The target is a lysozyme from Pseudomonadaceae, possibly a single domain of the full protein. The binder is a helical minibinder of 91 residues.

Target sequence: MLLSKIRAAAIAPALALLPARMTSPQAEAMLLAIGLQESGLIHRRQIGGPARGLFQFEQGGGVRGVMRHPLSRSHALAVCTVQGVEPTEAAVHAALEHDDILAAAFARLLLWTDPAPLPAVGEVGKAWDLYLRTWRPGKPHRNRWDACYAQAMDALEVTA

Starting binder: QRFERRFSRAIEAQFRELDAAPDDPEPFVFYAFAIIRAMKLAMARRGPSPAFRRLLRRYAPRLERVQRKLAEYERRHPRTFRRLAREYEQR

Co-folded model of the target and the binder:
């Protein structure tokens, strides 16, 4: 129910803004798991902190990373153009609180900055390692990850 | 109004990146593909709206130059262009 709504309203439209090779079951697994881990796919504003959107981006962290990295910058600018968001780190960071499509697109682009192939669906340990490398969470809660990844797998199996 | 202004600021940033790209073909080609993709996606989502038609008219000469440069590059370097297109979006 909740995951199917987020997949239809945010993730699919976000992937449609990006080149076709960025759409895959592996990408959707990562986005669902990370969104669940970071915000439960519910909260878009960190109370008392700087993270914004369903994927909990920080301006000087993931936003800057996506907007400056050679592999993601051209795509990030195109996404900003289509979504009508000024292509500055501050404007993107502010927009992430209210634009779930922008948030999912930037999450996919952050994964794109990592040179490794996406883990196969079901490779929970490799998925965790990629999440750590790209989001660099302050408190890496592996037990939470296992639950979030299982929920992501259940959502993908229902629509498979 | 507000969408038009934000869209213009964003696409101007894309043109700035294209103009600043080194003569290395990968940056130029990728930024050119990104501008064309953004316009195609915007057209698909907003169709023949008056706001989008104004934006298209405003940027048409610059878009035409980008497409001519890509076509010229493809004629001179067809194998490299095909590899770059694959690397950008697997077309």
């Amino acid at each position: 129910m909740l995951l199917s709504k987020i997949r239809a309203a945010a993730i699919a439209p976000a992937l449609a803004l990006l080149p076709a090779r960025m759409t895959s079951p592996q990408a959707e697994a990562m986005l669902l798991a990370i969104g669940l881990q970071e915000s439960g796919l519910i909260h878009r504003r960190q109370i008392g902190g700087p993270a914004r959107g369903l994927f909990q981006f920080e301006q000087g962290g993931g936003v800057r990373g996506v907007m400056r990295h050679p592999l993601s910058r051209s795509h990030a600018l195109a996404v900003c153009t289509v979504q009508g968001v000024e292509p500055t780190e501050a404007a993107v960071h502010a927009a992430l609180e209210h634009d779930d499509i922008l948030a999912a697109a930037f999450a996919r682009l952050l994964l794109w900055t990592d040179p490794a192939p996406l883990p196969a669906v079901g490779e929970v340990g490799k998925a965790w390692d990629l999440y750590l490398r790209t989001w660099r969470p302050g408190k890496p809660h592996r037990n939470r990850w296992d639950a979030c990844y299982a929920q992501a797998m259940d959502a993908l199996e229902v629509t498979a | 109004q507000r969408f038009e202004r934000r869209f213009s600021r964003a696409i101007e940033a894309q043109f700035r990146e294209l103009d600043a790209a080194p003569d290395d073909p990968e940056p130029f080609v990728f930024y050119a593909f990104a501008i064309i993709r953004a316009m195609k996606l915007a057209m698909a989502r907003r169709g023949p709206s008056p706001a989008f038609r104004r934006l298209l008219r405003r940027y048409a000469p610059r878009l035409e130059r980008v497409q001519r440069k890509l076509a010229e590059y493809e004629r001179r370097h067809p194998r490299t262009f095909r590899r770059l297109a694959r690397e950008y979006e697997q077309r």

The site spans target residues A16 to R21 and R73 to P87, a mix of helix and loop. Binder helix 1 lies along target L77, T81 and the G84 to P87 loop. Helix 2 covers target S74, A78, V82 and A16 to L18, and helix 4 reaches target P19, R21 and H75. All structures and outcomes here are computed rather than measured, and real binding may differ.

Each trial applies replacements to the best binder so far, called the template, which is initially the starting design.

Y31Q is expected to weaken binding greatly. Binder Y31 packs against target S74, and with glutamine no reliable pose is found. A flexible amide may be a poor substitute for the broad aromatic ring.

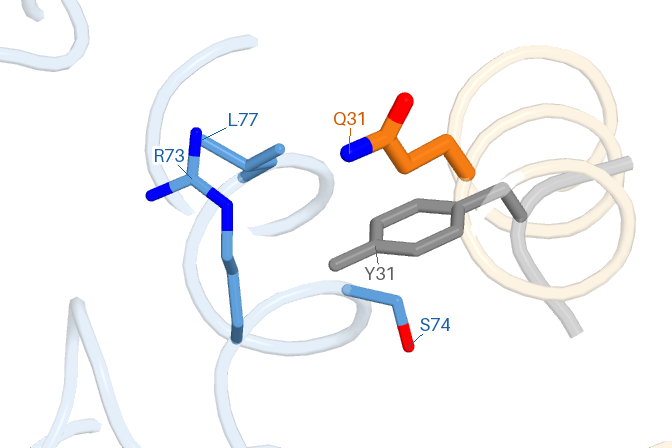
Y31Q near target R73, S74 and L77, with the old side chain gray, the new one orange and target residues blue. Here and below, any dashes link polar atoms that lie close in one sampled model; a bond that most other predictions lack is treated as absent in the text.

The predicted annotation for R6N is strongly affinity-reducing. Binder R6 rests on target G84 in the loop, whereas the variant has no dependable placement. Asparagine may be too short to cover this stretch of exposed backbone.

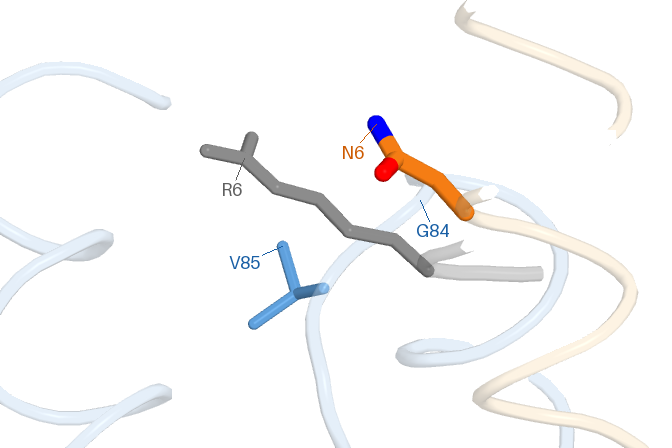
R6N near target G84 and V85.

The modelled affinity of the A10T variant comes out far behind the template. Binder A10 fits against target C80, T81 and P87. Threonine leaves the pose uncertain, suggesting that there is no room for a branched side chain.

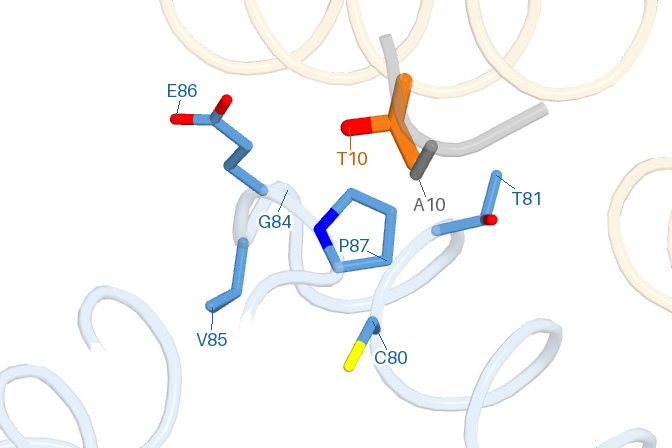
A10T near target C80, T81 and the G84 to P87 loop.

The A10G change seems to help predicted binding. Alanine's packing gives way to a hydrogen bond from the glycine backbone to target T81. Binder Y31 gains contact with target R73, while binder F3 leaves target G84. Glycine usually destabilizes a helix, but here it probably allows a closer approach. This variant becomes the template.

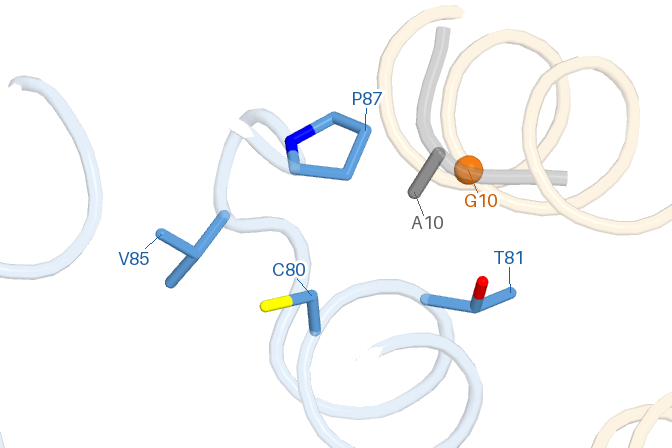
A10G near target C80, T81, V85 and P87.

Owing to Y31Q+A38E, the modelled complex weakens sharply. In the template, binder Y31 touches target R73 and S74, and binder A38 touches target T81. The variant has no reliable pose. Glutamate could crowd that helix contact, but Y31Q was already damaging alone, so the effect of A38E is unresolved.

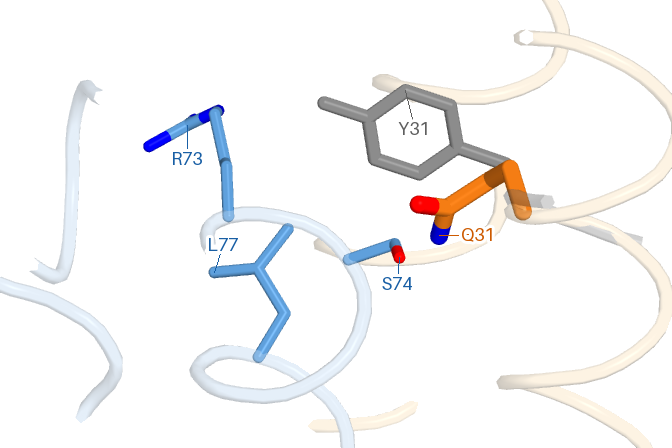
Y31Q near target R73, S74 and L77, with the designs superposed.

R86E is expected to weaken binding. Binder R86, on helix 4, only grazes target R21, and glutamate makes no lasting contact. The charge reversal might look suited to a nearby arginine, but no salt bridge appears, and the contacts do not explain the loss.

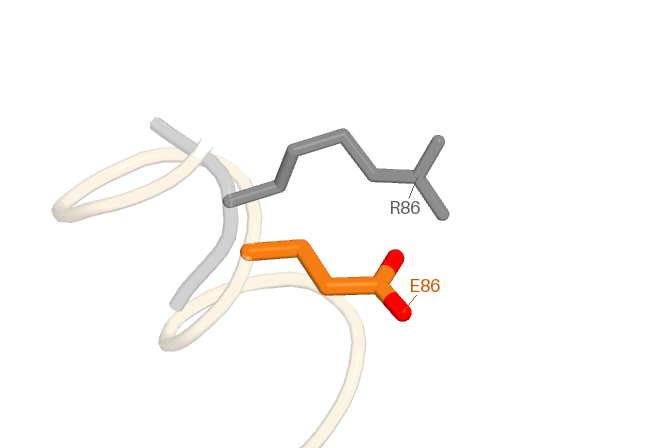
R86E, with no target residue close enough to draw.

For R6I+R37H, the computed annotation is strongly affinity-reducing. Binder I6 still packs on target G84 but lacks arginine's hydrogen bond to its backbone. Binder R37 hydrogen-bonds to the backbone of target A16, L17 and L18, of which histidine reaches only L17. A new salt bridge from binder E87 to target R21 does not compensate. Both arginines plausibly suit exposed backbone carbonyls, though their contributions cannot be separated.

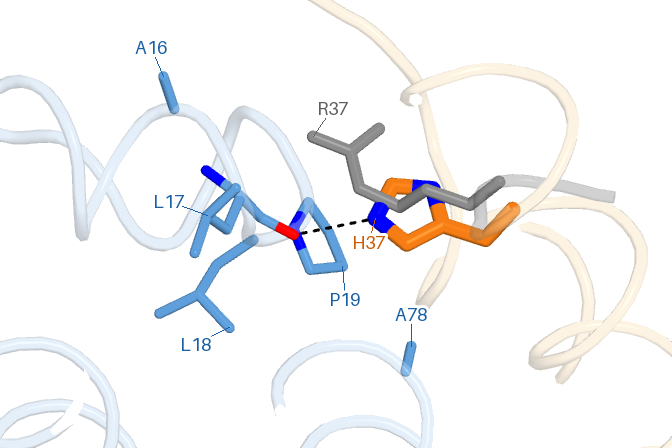
R37H near target A16 to P19 and A78.

Set against the template, G10M comes out far behind in predicted affinity. Methionine trades the hydrogen bond to target T81 for packing on T81 and G84 to E86. The pose shifts, and binder R9 and A13 lose their packing on target E86 and P87. The long side chain appears to wedge helix 1 out of place.

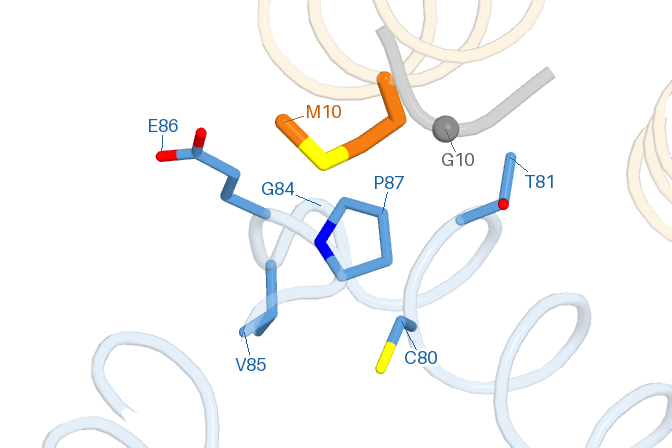
G10M near target C80, T81 and the G84 to P87 loop.

The E89L change seems to do essentially nothing to modelled binding. Binder E89 packs on target P19 and A20, while leucine finds no stable partner. Binder Q90 picks up target R21, which may offset the loss. The template is retained.

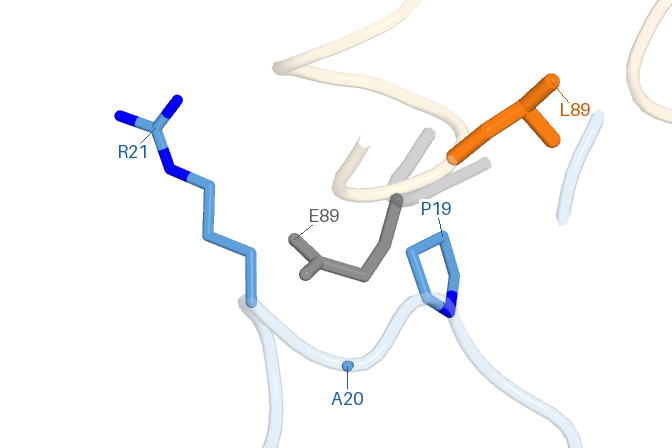
E89L near target P19, A20 and R21.

With R37L+Y88F, the complex is predicted to weaken. Leucine cannot form arginine's hydrogen bonds to target A16 to L18 and packs on target A78 instead. Binder residue 88 moves from target H75 to S74. The pose shifts, breaking the salt bridge from binder R9 to target E86 and the bond from binder G10 to target T81. Loss of the arginine is a plausible cause, but is not isolated.

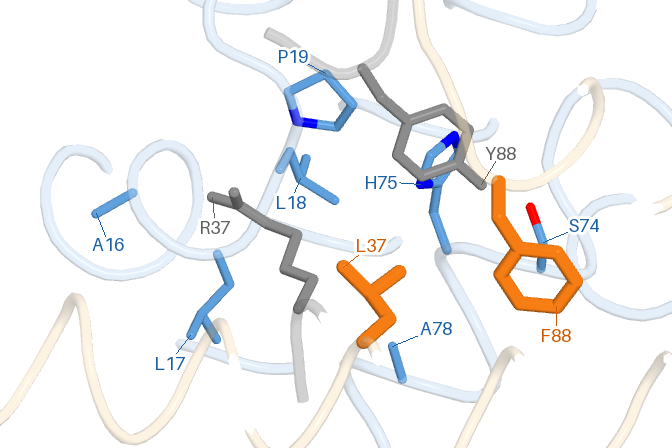
R37L+Y88F near target A16 to P19, S74, H75 and A78.

F7E+A34E is expected to reduce binding substantially. Binder F7 packs on target T81 and binder A34 on target S74, and the variant cannot be placed with confidence. Either glutamate could bury a charge at a previously nonpolar binder position.

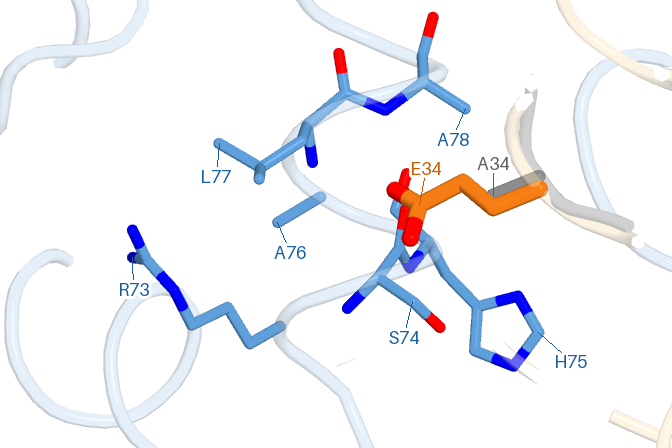
A34E near target R73 to A78, with the designs superposed.

E17N+R86E is annotated as strongly affinity-reducing in the prediction. Binder E17 packs on target R73 and L77 and forms a salt bridge with R73, which neutral asparagine cannot do. No reliable pose emerges. R86E alone costs less, suggesting that E17N adds to the damage.

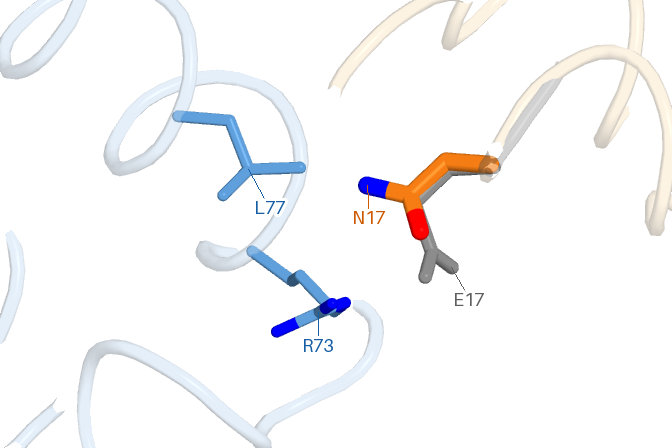
E17N near target R73 and L77, with the designs superposed.

The computed affinity of Q14L+Y88F comes out ahead of the template. Binder L14 gives up glutamine's hydrogen bond to target T81 and its contact with A78, but keeps target L77, a natural partner for leucine. Binder F88 still packs on target H75 and adds a hydrogen bond to it through its own backbone. Binder F30 gains target L71, and binder R91 bonds to the backbone of target W112. Binder E17 loses its packing but keeps its salt bridge. Neither replacement can be credited alone, and both join G10 in the new template.

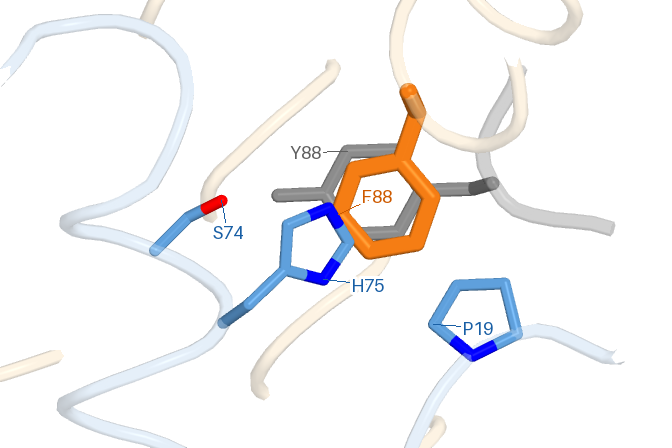
Y88F near target P19, S74 and H75, with the designs superposed.

The A13Y change seems to hurt predicted binding badly. Tyrosine touches target P87 just as alanine does, but binder R9 loses its salt bridge to target E86 and binder F30 leaves target L71. The bulky ring may disturb the seating of helix 1.

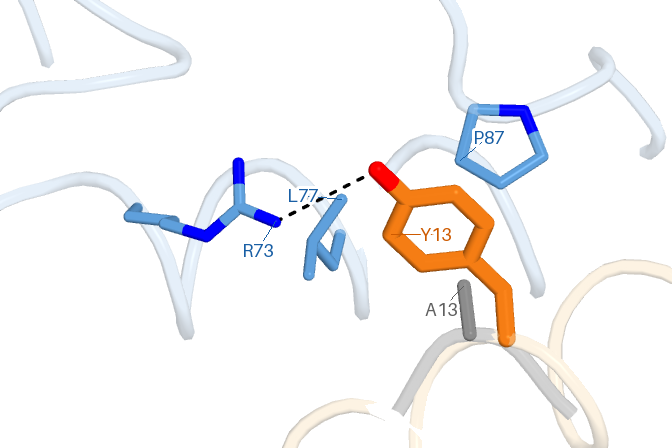
A13Y near target R73, L77 and P87.

With L41V, the modelled complex holds about as well as before. Binder L41 spans target L17 and V82, while the shorter valine touches only V82. The L17 contact therefore seems dispensable at this position. The replacement is not carried forward.

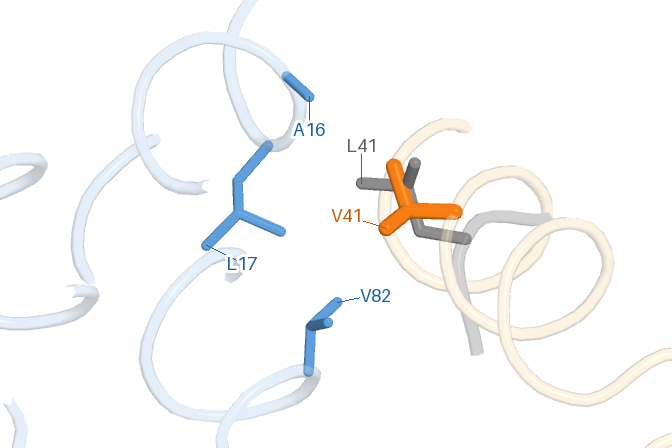
L41V near target A16, L17 and V82.

G10N+Y31T is expected to weaken binding considerably. Binder G10 only brushes target T81 and P87 in this template. Asparagine packs on T81 and hydrogen-bonds to the backbone of target C80 and V85, yet the bridge from binder R9 to target E86 is lost. Binder T31 scarcely reaches target S74, whereas tyrosine covers both R73 and S74. Either replacement could be responsible, given the earlier results at both positions.

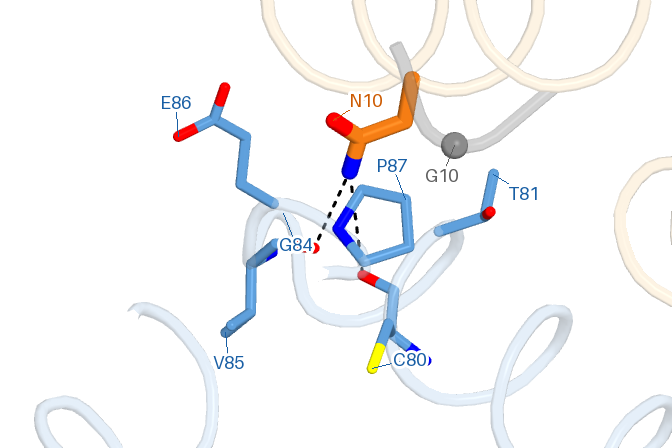
G10N near target C80, T81 and the G84 to P87 loop.

The predicted annotation for Q90W is strongly affinity-reducing. Binder Q90, in the terminal loop, packs on target R21, but tryptophan makes no persistent contact. The pose shifts, and the salt bridges to target E86 and R73 both disappear. The local contacts do not explain so broad a change.

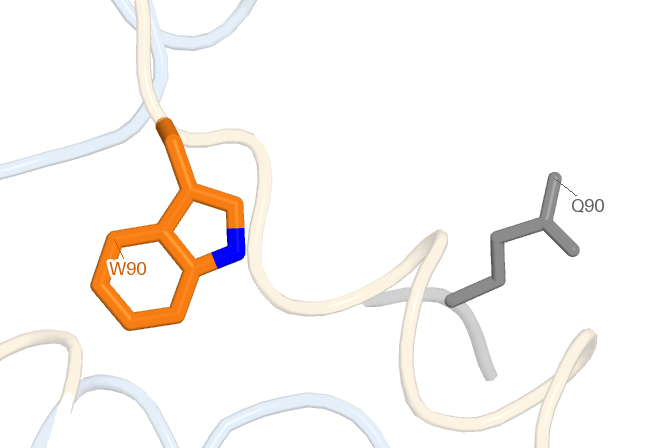
Q90W with the designs superposed and no target residue close enough to draw.

In modelled affinity, A13N comes out behind the template. Asparagine maintains the contact with target P87, but binder A38 leaves target A78, binder F88 loses its hydrogen bond to target H75, and binder Q90 leaves target R21. Together with A13Y, this suggests that a small nonpolar side chain best suits the proline.

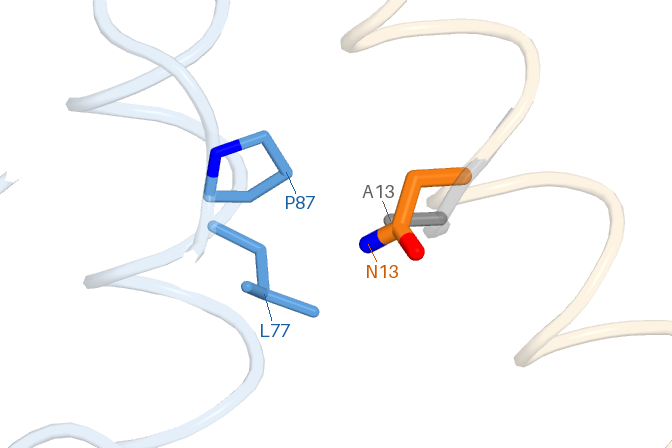
A13N near target L77 and P87.

The best design is A10G+Q14L+Y88F, which has a confidently modelled interface and is predicted to bind far better than the starting binder.

Final binder: QRFERRFSRGIEALFRELDAAPDDPEPFVFYAFAIIRAMKLAMARRGPSPAFRRLLRRYAPRLERVQRKLAEYERRHPRTFRRLAREFEQR

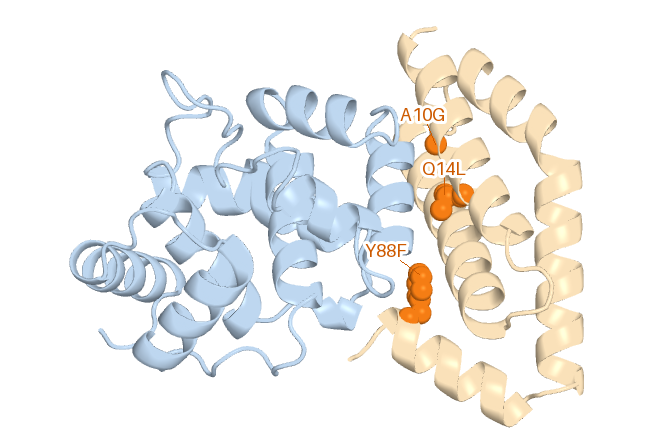
The final complex, with the target pale blue, the binder pale orange and side chains that differ from the start shown as orange spheres.

The predictions favor a binder whose first helix sits close to target T81 and P87, with glycine at binder position 10 and alanine at 13. Larger side chains at either position are best avoided, even when they add contacts. Around this close fit, the favored design has binder R6 on target G84 and salt bridges from binder R9 to target E86 and from binder E17 to target R73.

On helix 2, the predictions favor tyrosine at binder position 31, against target R73 and S74, and a long hydrogen-bond donor, arginine, at 37, facing the backbone of target A16 to L18. Binder L14 on target L77 and binder F88 on target H75 are supported as a pair. Glutamate at binder positions 7, 34 and 38 appears only in unfavorable combinations, so nonpolar residues remain the safer choice there. Binder position 41 tolerates valine and 89 tolerates leucine, but the periphery has limits too: glutamate at 86 and tryptophan at 90 both lower predicted affinity.